Working through a nanobody interface on shikimate kinase

The starting design is a 119-residue nanobody that sets all three CDR loops against shikimate kinase from Eubacteriales, mainly along a strand and helix near the target's C terminus. Every structure and binding outcome here comes from computation, with nothing measured at the bench.

Target: MNNIILIGFSQSGKTTVGKLLAEKTQQSFIELEEELELEHQKSIGELIAEIGMEKFRAIEKAAIEKLMSRKNKVVAVRSNTIVDEETAEILPRIGTVVYLQTDREELRRRLEQDKVLNPAKAESFDEDEFCQQIAKKEPLFFQISGIIIQTAGKTPEDIVNEILLLL

Starting binder: QVKLQESGGGLVQPGESLTLSCAVSVRTYSFKGLGWYRQAPGKQREMVASIDYLGTTDYLDSVKGRFTVSRDNTKNTVKLQMNSLKPEDTAIYYCNARNLLWGKPVDYWGQGTQVTVSS

The predicted pose of the binder on its target:
Amino acid sequence: MNNIILIGFSQSGKTTVGKLLAEKTQQSFIELEEELELEHQKSIGELIAEIGMEKFRAIEKAAIEKLMSRKNKVVAVRSNTIVDEETAEILPRIGTVVYLQTDREELRRRLEQDKVLNPAKAESFDEDEFCQQIAKKEPLFFQISGIIIQTAGKTPEDIVNEILLLL
Amino acid sequence: QVKLQESGGGLVQPGESLTLSCAVSVRTYSFKGLGWYRQAPGKQREMVASIDYLGTTDYLDSVKGRFTVSRDNTKNTVKLQMNSLKPEDTAIYYCNARNLLWGKPVDYWGQGTQVTVSS
């Protein structure tokens, strides 16, 4: 049972790193959000709008718990899934948790670039709220992670090699 | 391979100071915890000082106020400043780095550096 769980905030590179890591370790890559969207034939946003946050969190938690019976997976888990200590404490039981920690200034820079490339998103994005969410959740990410990788200034290949060194 | 290499040990007189340094082959940010342990002849290895990813430090009671652990992430080093040294501080000092795999500790150790405080 060699599951690797990647956590990190938006723009931390979980998907790119996860796919490359799975390739190098001969594991299967799972993006939990995409599996849920395929199962329900809806985006996460649409699903929450239809059934409400409480029922969505129950579905999400059940999907995480099902990972306990799976093996040889690299799993990307989005930051919004990790909303409380109860949900977060499941992840270390599934596998080794790797926190892809990106410097807050680098995350800001990447988000500003995204606003320029996608102007329609700029109106709905609240940078102060994003930074507050990082400050609120990062202690929990530190608590549940077994490996912490600084991503700033590194290629996806650099990050994967560093993870492999520490496993 | 993760490698830790200590330096700065030696022979000193009581009341003098030493600075131990540990070069870490992987960035110090990659570990949940870094620290220093020591082992005197015939005794178990004991934690002397630790610094976690958030910068929170912890110390063995007998060295509190005399020893200071710090890290320099630009140089990938962990240091132990040891002031007011006493004969009972005589030991081999080991650099330690720690992560958790499946929630279990995995420790990386240096070779150790001898600190001797003359009696």

Numbering runs sequentially along each chain, without an antibody scheme. In CDR1, Tyr29 rests on target Gln150, Phe31 rests on target Leu166, and Lys32 hydrogen bonds to the target backbone at Phe142 and Ser145. Tyr53 of CDR2 lies against target Phe142 and Ile148, while CDR3 covers target Gly146 and Ile147 and reaches the target's N terminus.

In round one, the predicted affinity conferred by valine in place of Ser30 and arginine in place of Trp102 trails that of the starting design by a wide margin. Binder Ser30 only grazes the target, whereas Trp102 lies against target Met1, Asn2 and Arg93 through Gly95. The variant has no reliable placement, and neither replacement can be blamed alone.

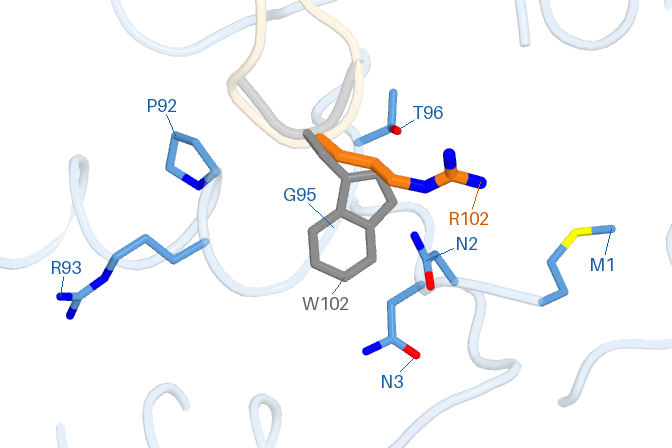
Arginine in place of Trp102 near target Met1, Arg93 and Thr96, with the old side chain gray, the new one orange and target residues blue. Only one of the repeated predictions is pictured each time, with dashes for its possible hydrogen bonds; the text goes by what most predictions agree on, which may be fewer bonds.

With isoleucine in place of Thr28 and phenylalanine in place of Leu54, the binder is expected to bind about as tightly. Position 28 makes no lasting contact either way, and phenylalanine meets target Phe142 just as leucine does. A backbone hydrogen bond appears between binder Ser30 and target Ile148, but the starting design remains the running best.

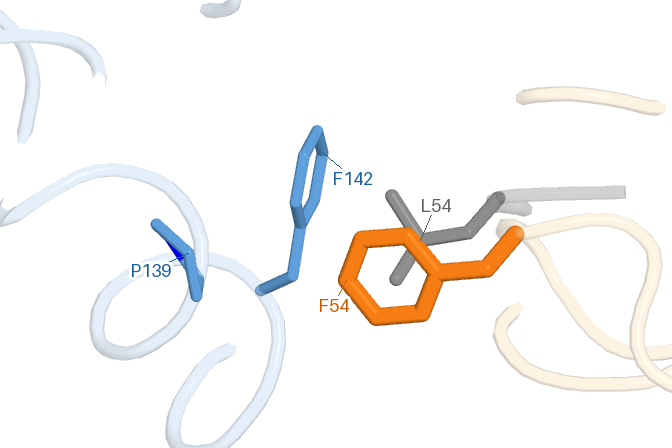
Phenylalanine in place of Leu54, beside target Pro139 and Phe142.

Arginine in place of Tyr29 and glycine in place of Lys32: a far worse binder, by prediction. The pair removes both the ring resting on target Gln150 and the amine that bonds to the target backbone. Either loss could matter, as could glycine's flexibility, but no trustworthy pose emerges to inspect.

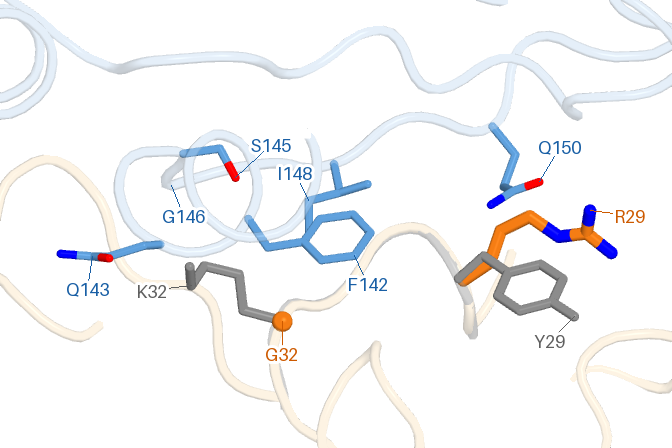
Glycine in place of Lys32 and arginine in place of Tyr29, overlaid on the earlier pose near target Phe142, Ser145 and Gln150.

The variant with asparagine in place of Asp52 and arginine in place of Asn99, assessed against the target, shows a large loss in computed affinity. Binder Asp52 has no steady partner, while Asn99 sits against target Gly146 and Ile147. A long, charged arginine may suit that spot poorly, though the paired edits and uncertain placement leave this a guess.

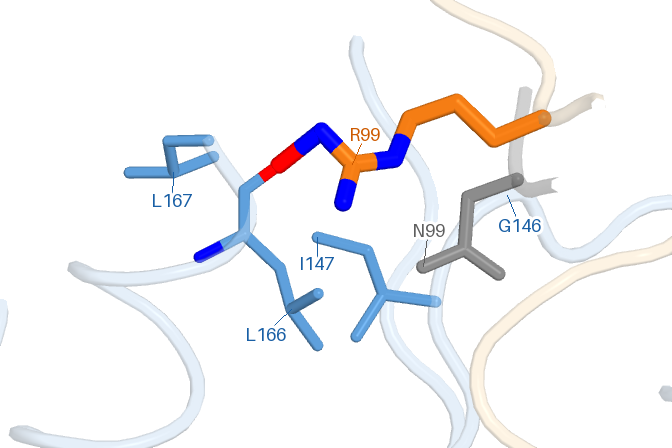
Arginine in place of Asn99, near target Gly146, Ile147 and Leu166.

Modelling suggests that, with asparagine in place of Arg27 and serine in place of Trp102, the binder gains affinity. Arginine holds a positive charge near target Lys154; asparagine removes that likely repulsion and hydrogen bonds to target Gln150. Serine gives up tryptophan's broad packing but keeps the backbone bond to target Thr96. Elsewhere, binder Ser30 gains a backbone bond to target Ile148, while binder Leu54 and Leu100 lose packing. The credit cannot be divided, and both replacements carry forward.

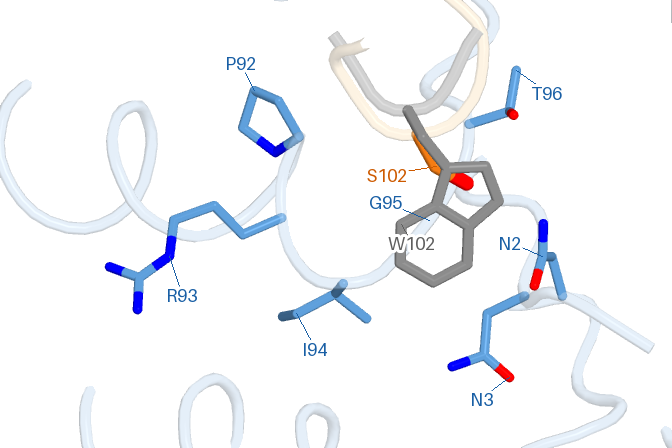
Serine in place of Trp102, near target Asn2, Gly95 and Thr96.

Round six flags leucine in place of Ser30 as probably far looser in predicted binding than the running best. Serine pairs its backbone with target Ile148 and makes a further hydrogen bond to that residue's backbone. Leucine is bulkier and has no hydroxyl to offer, which may be why the variant finds no dependable pose.

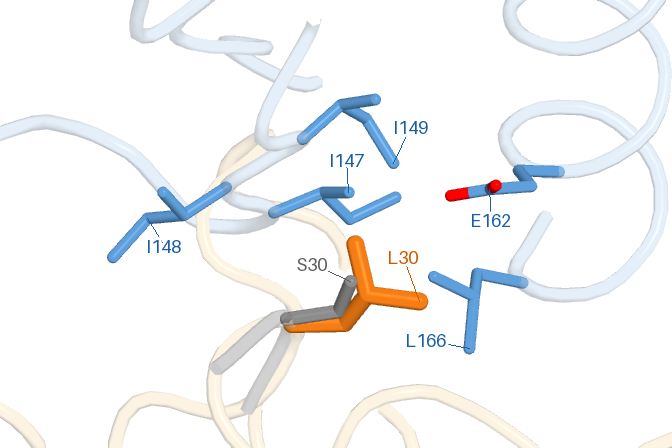
Leucine in place of Ser30, overlaid on the earlier pose near target Ile148, Glu162 and Leu166.

The modelled affinity conferred by histidine in place of Asn27 and tyrosine in place of Leu101 falls far short of the running best's. Binder Asn27 bonds to target Gln150, and Leu101 nestles against target Ile147 and Leu167. Larger rings might fit either site badly, but the complex is too uncertain to tell.

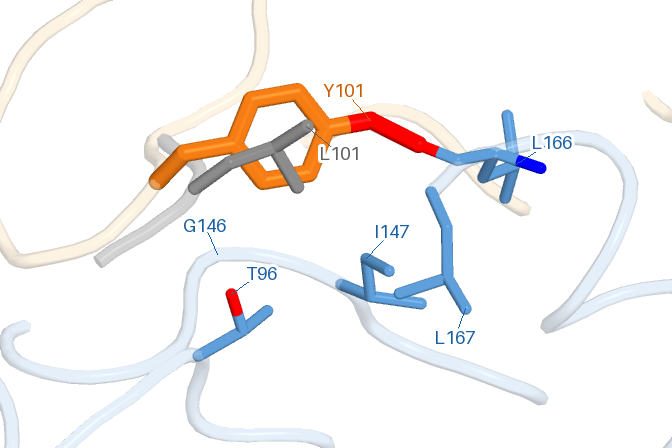
Tyrosine in place of Leu101, near target Thr96, Ile147 and Leu167.

With phenylalanine in place of Tyr108, the binder is expected to hold on about as tightly. Removing the hydroxyl removes a hydrogen bond to the backbone of target Leu166, leaving only a glancing contact. That bond apparently contributes little, though the running best keeps its tyrosine.

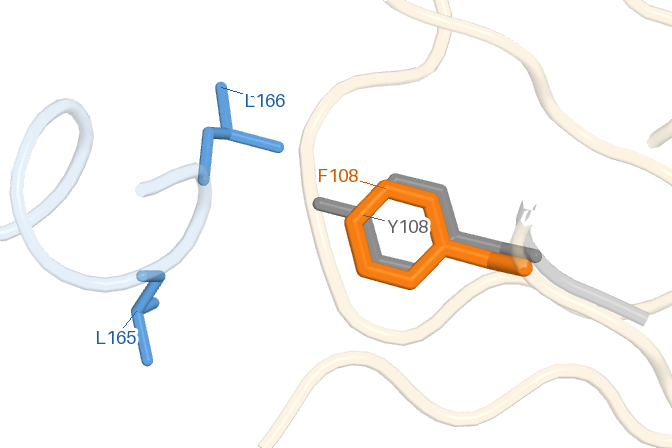
Phenylalanine in place of Tyr108, beside target Leu165 and Leu166.

Phenylalanine in place of Ser30: a much worse predicted binder. As with leucine, a large nonpolar group replaces a small polar one that bonds to target Ile148, and no convincing pose results. Crowding or loss of the hydroxyl could each contribute.

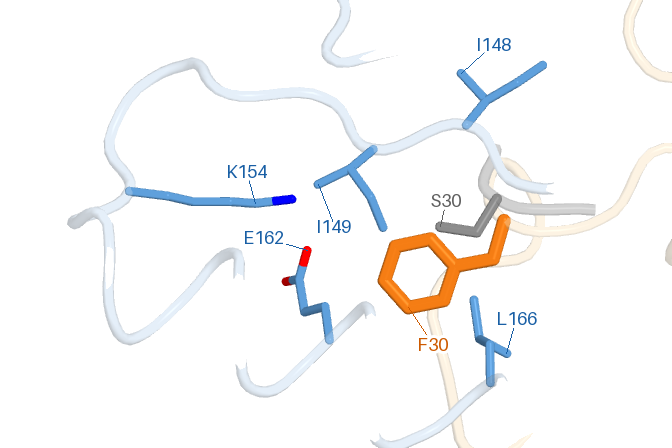
Phenylalanine in place of Ser30, near target Ile148, Ile149 and Glu162.

The variant with histidine in place of Tyr29, set against the target, shows a gain in computed affinity. Histidine keeps the contact with target Gln150, adds packing against target Ile148 and hydrogen bonds to target Gln101. A compact ring with nitrogens that can donate or accept hydrogen bonds plausibly suits these glutamines. This becomes the running best.

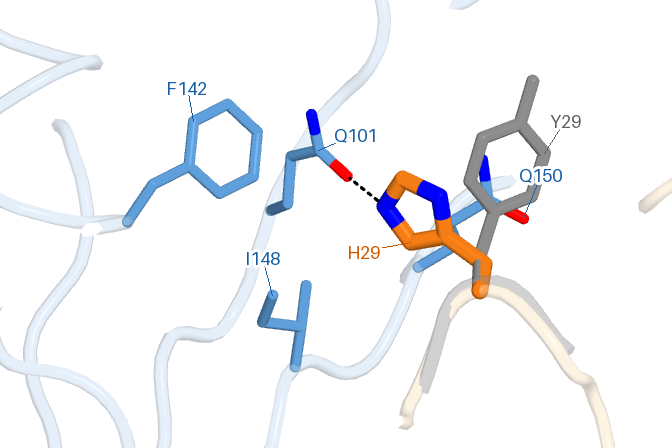
Histidine in place of Tyr29, among target Gln101, Ile148 and Gln150.

Modelling suggests that, with threonine in place of Lys32, the binder loses a great deal of affinity. Threonine still touches target Gly146, but the hydrogen bonds to the target backbone at Phe142 and Ser145 are gone. Binder Tyr53 picks up a bond to the backbone of target Phe142, evidently without compensating. Lysine's reach and charged amine seem well matched to those backbone carbonyls.

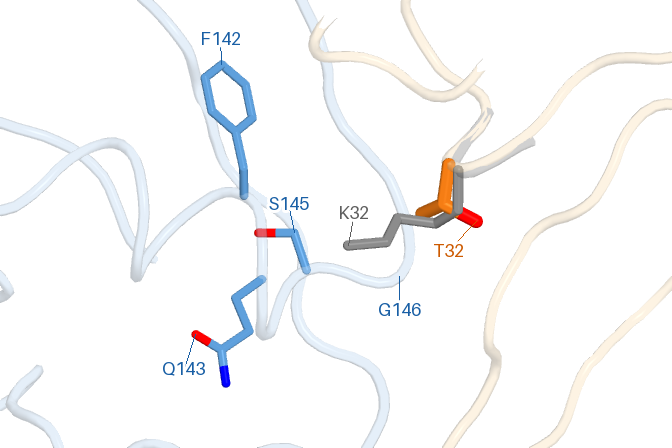
Threonine in place of Lys32, near target Phe142, Ser145 and Gly146.

Round twelve flags isoleucine in place of Asn99 and tyrosine in place of Leu100 as probably tighter in predicted binding than the running best. Isoleucine keeps contact with target Ile147 and extends to target Leu166, a sensible match for two aliphatic side chains. Tyrosine preserves the backbone bond to target Gly146 but loses leucine's packing there. Binder Lys32 shifts its packing from target Ser145 to Ile148, and binder Leu101 leaves target Ile147 and Leu167. Neither replacement is tested alone, and both carry forward.

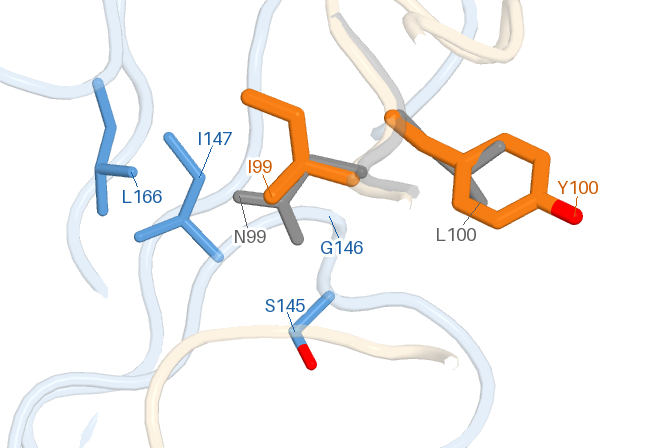
Isoleucine in place of Asn99 and tyrosine in place of Leu100, near target Gly146, Ile147 and Leu166.

The predicted affinity conferred by arginine in place of Tyr53 and leucine in place of Ile99 trails that of the running best. Arginine gives up the ring contact with target Phe142 and bonds to the target backbone at Phe142, Ser145 and Gly146, while binder Lys32 loses its own bonds there. The two positive side chains may be competing for one site. Leucine, meanwhile, keeps target Leu166 but loses Ile147.

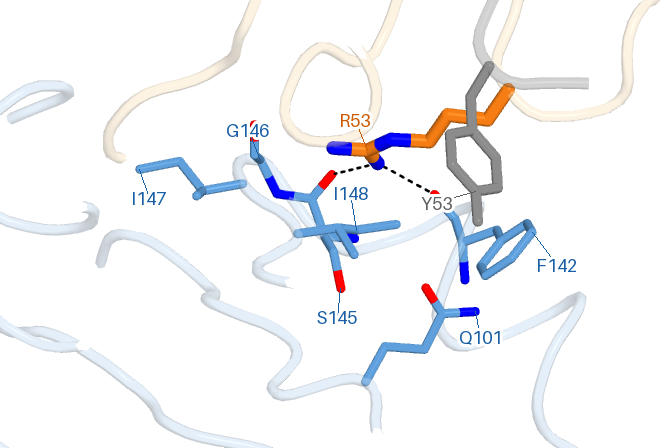
Arginine in place of Tyr53, near target Phe142, Ser145, Gly146 and Ile148.

With tyrosine in place of Ser30 and threonine in place of Tyr100, the binder is expected to bind far less tightly. Both positions keep their backbone pairing, and the new tyrosine touches target Ile149, Glu162 and Leu166, also bonding to Glu162. However, serine's extra bond to target Ile148 goes, binder Phe31 leaves target Leu166, and binder Lys32 loses its bond to target Phe142. The ring may win its contacts at its neighbours' expense.

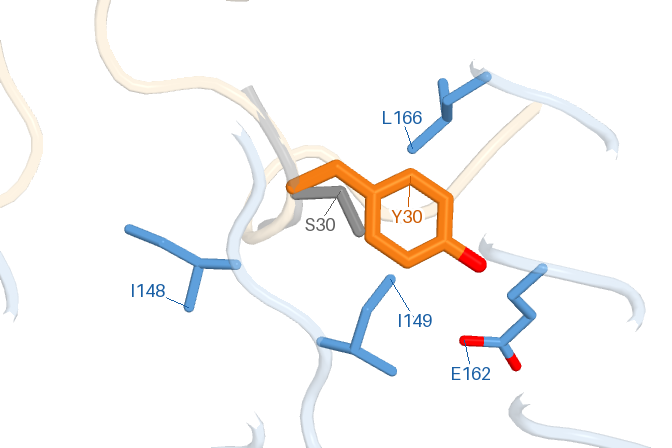
Tyrosine in place of Ser30, near target Ile149, Glu162 and Leu166.

Phenylalanine in place of both Asn27 and Ser30: a far worse binder in the model. Position 27 trades its hydrogen bond to target Gln150 for contact with target Glu162. Position 30 keeps its backbone pairing and meets target Ile149, Glu162 and Leu166, but loses serine's extra bond. Binder His29 also lets go of target Gln101 and Ile148, suggesting again that bulk unsettles this loop.

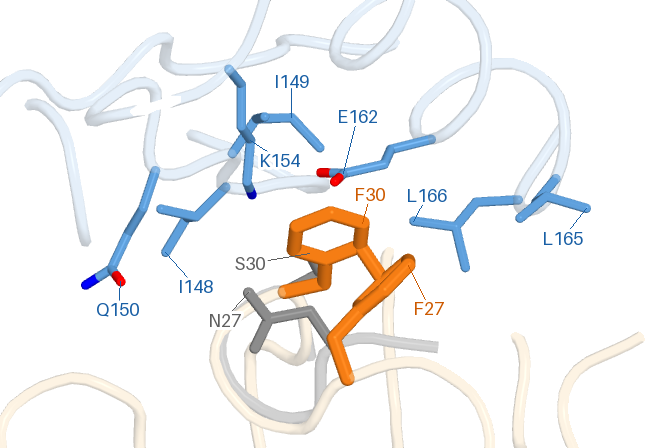
Phenylalanine in place of both Ser30 and Asn27, near target Ile148, Gln150 and Glu162.

The variant with asparagine in place of Ser30, assessed against the target, shows essentially no change in computed affinity. Asparagine preserves serine's hydrogen bonding to target Ile148, adds a bond to target Glu162 and touches target Leu166. So the site seems to accept a somewhat larger residue if that polar bonding survives. Serine stays in the running best.

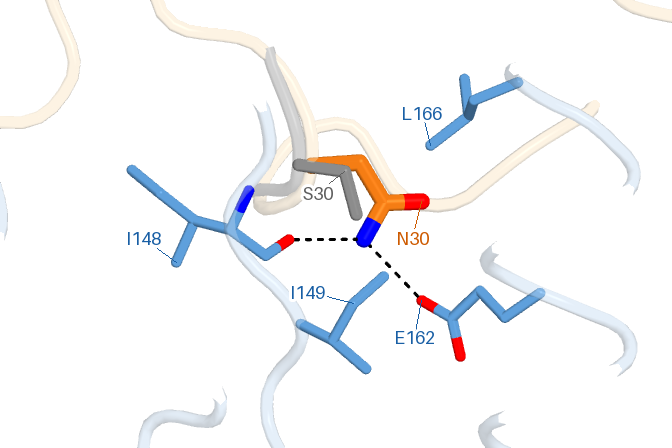
Asparagine in place of Ser30, near target Ile148, Glu162 and Leu166.

Modelling suggests that, with alanine in place of His29 and threonine in place of Ile99, the binder roughly retains its affinity. Alanine loses target Gln101 and Ile148 but still touches Gln150, bonding to it through the binder backbone. Threonine keeps target Ile147 and loses Leu166, while binder Leu101 returns to target Ile147 and Leu167. That may offset some losses, but the contacts do not fully explain the tie. Neither replacement is kept.

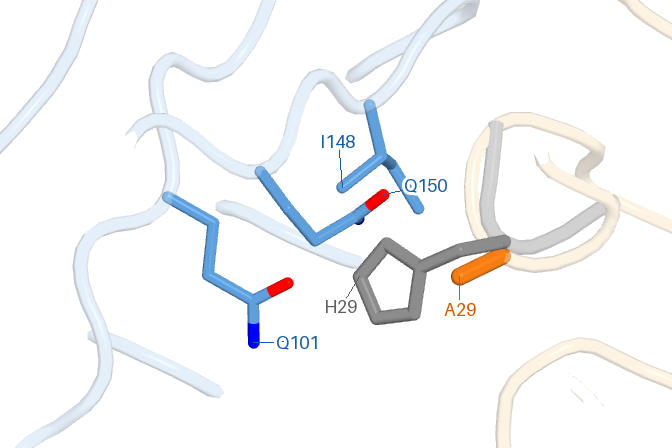
Alanine in place of His29, near target Gln101, Ile148 and Gln150.

The overall best is the design from round twelve, carrying Asn27, His29, Ile99, Tyr100 and Ser102. It is predicted to bind far better than the start, with a confidently modelled interface.

Final binder: QVKLQESGGGLVQPGESLTLSCAVSVNTHSFKGLGWYRQAPGKQREMVASIDYLGTTDYLDSVKGRFTVSRDNTKNTVKLQMNSLKPEDTAIYYCNARIYLSGKPVDYWGQGTQVTVSS

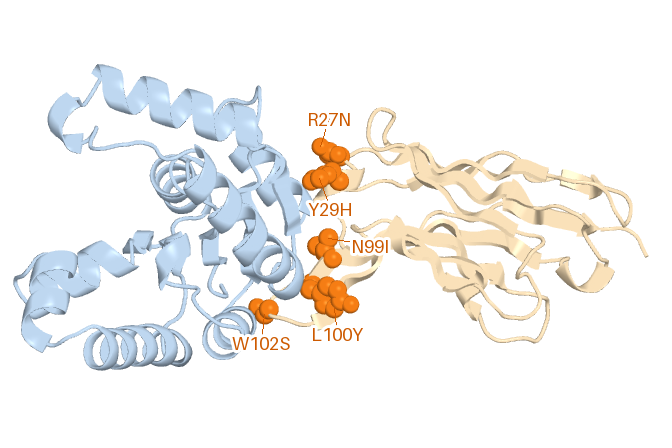
The whole final complex, with the target pale blue, the binder pale orange and side chains that differ from the start as orange spheres.

The predictions favor a binder that hydrogen bonds to this target's exposed backbone. That means lysine at binder position 32 to reach target Phe142 and Ser145, a small polar serine or asparagine at 30 for target Ile148, and backbone bonds from 100 and 102 to target Gly146 and Thr96. Around these, they favor a neutral polar residue at 27 and histidine at 29 by the target's glutamines, aromatic rings at 31 and 53, and isoleucine at 99 against target Ile147 and Leu166, although alanine at 29 with threonine at 99 does about as well. Serine suffices at 102, and 54 and 108 tolerate phenylalanine.

They argue most clearly against leucine or aromatic residues at binder position 30 and against shortening Lys32. Arginine at 27, 29, 53, 99 or 102 also looks unpromising, though that evidence comes only from paired replacements.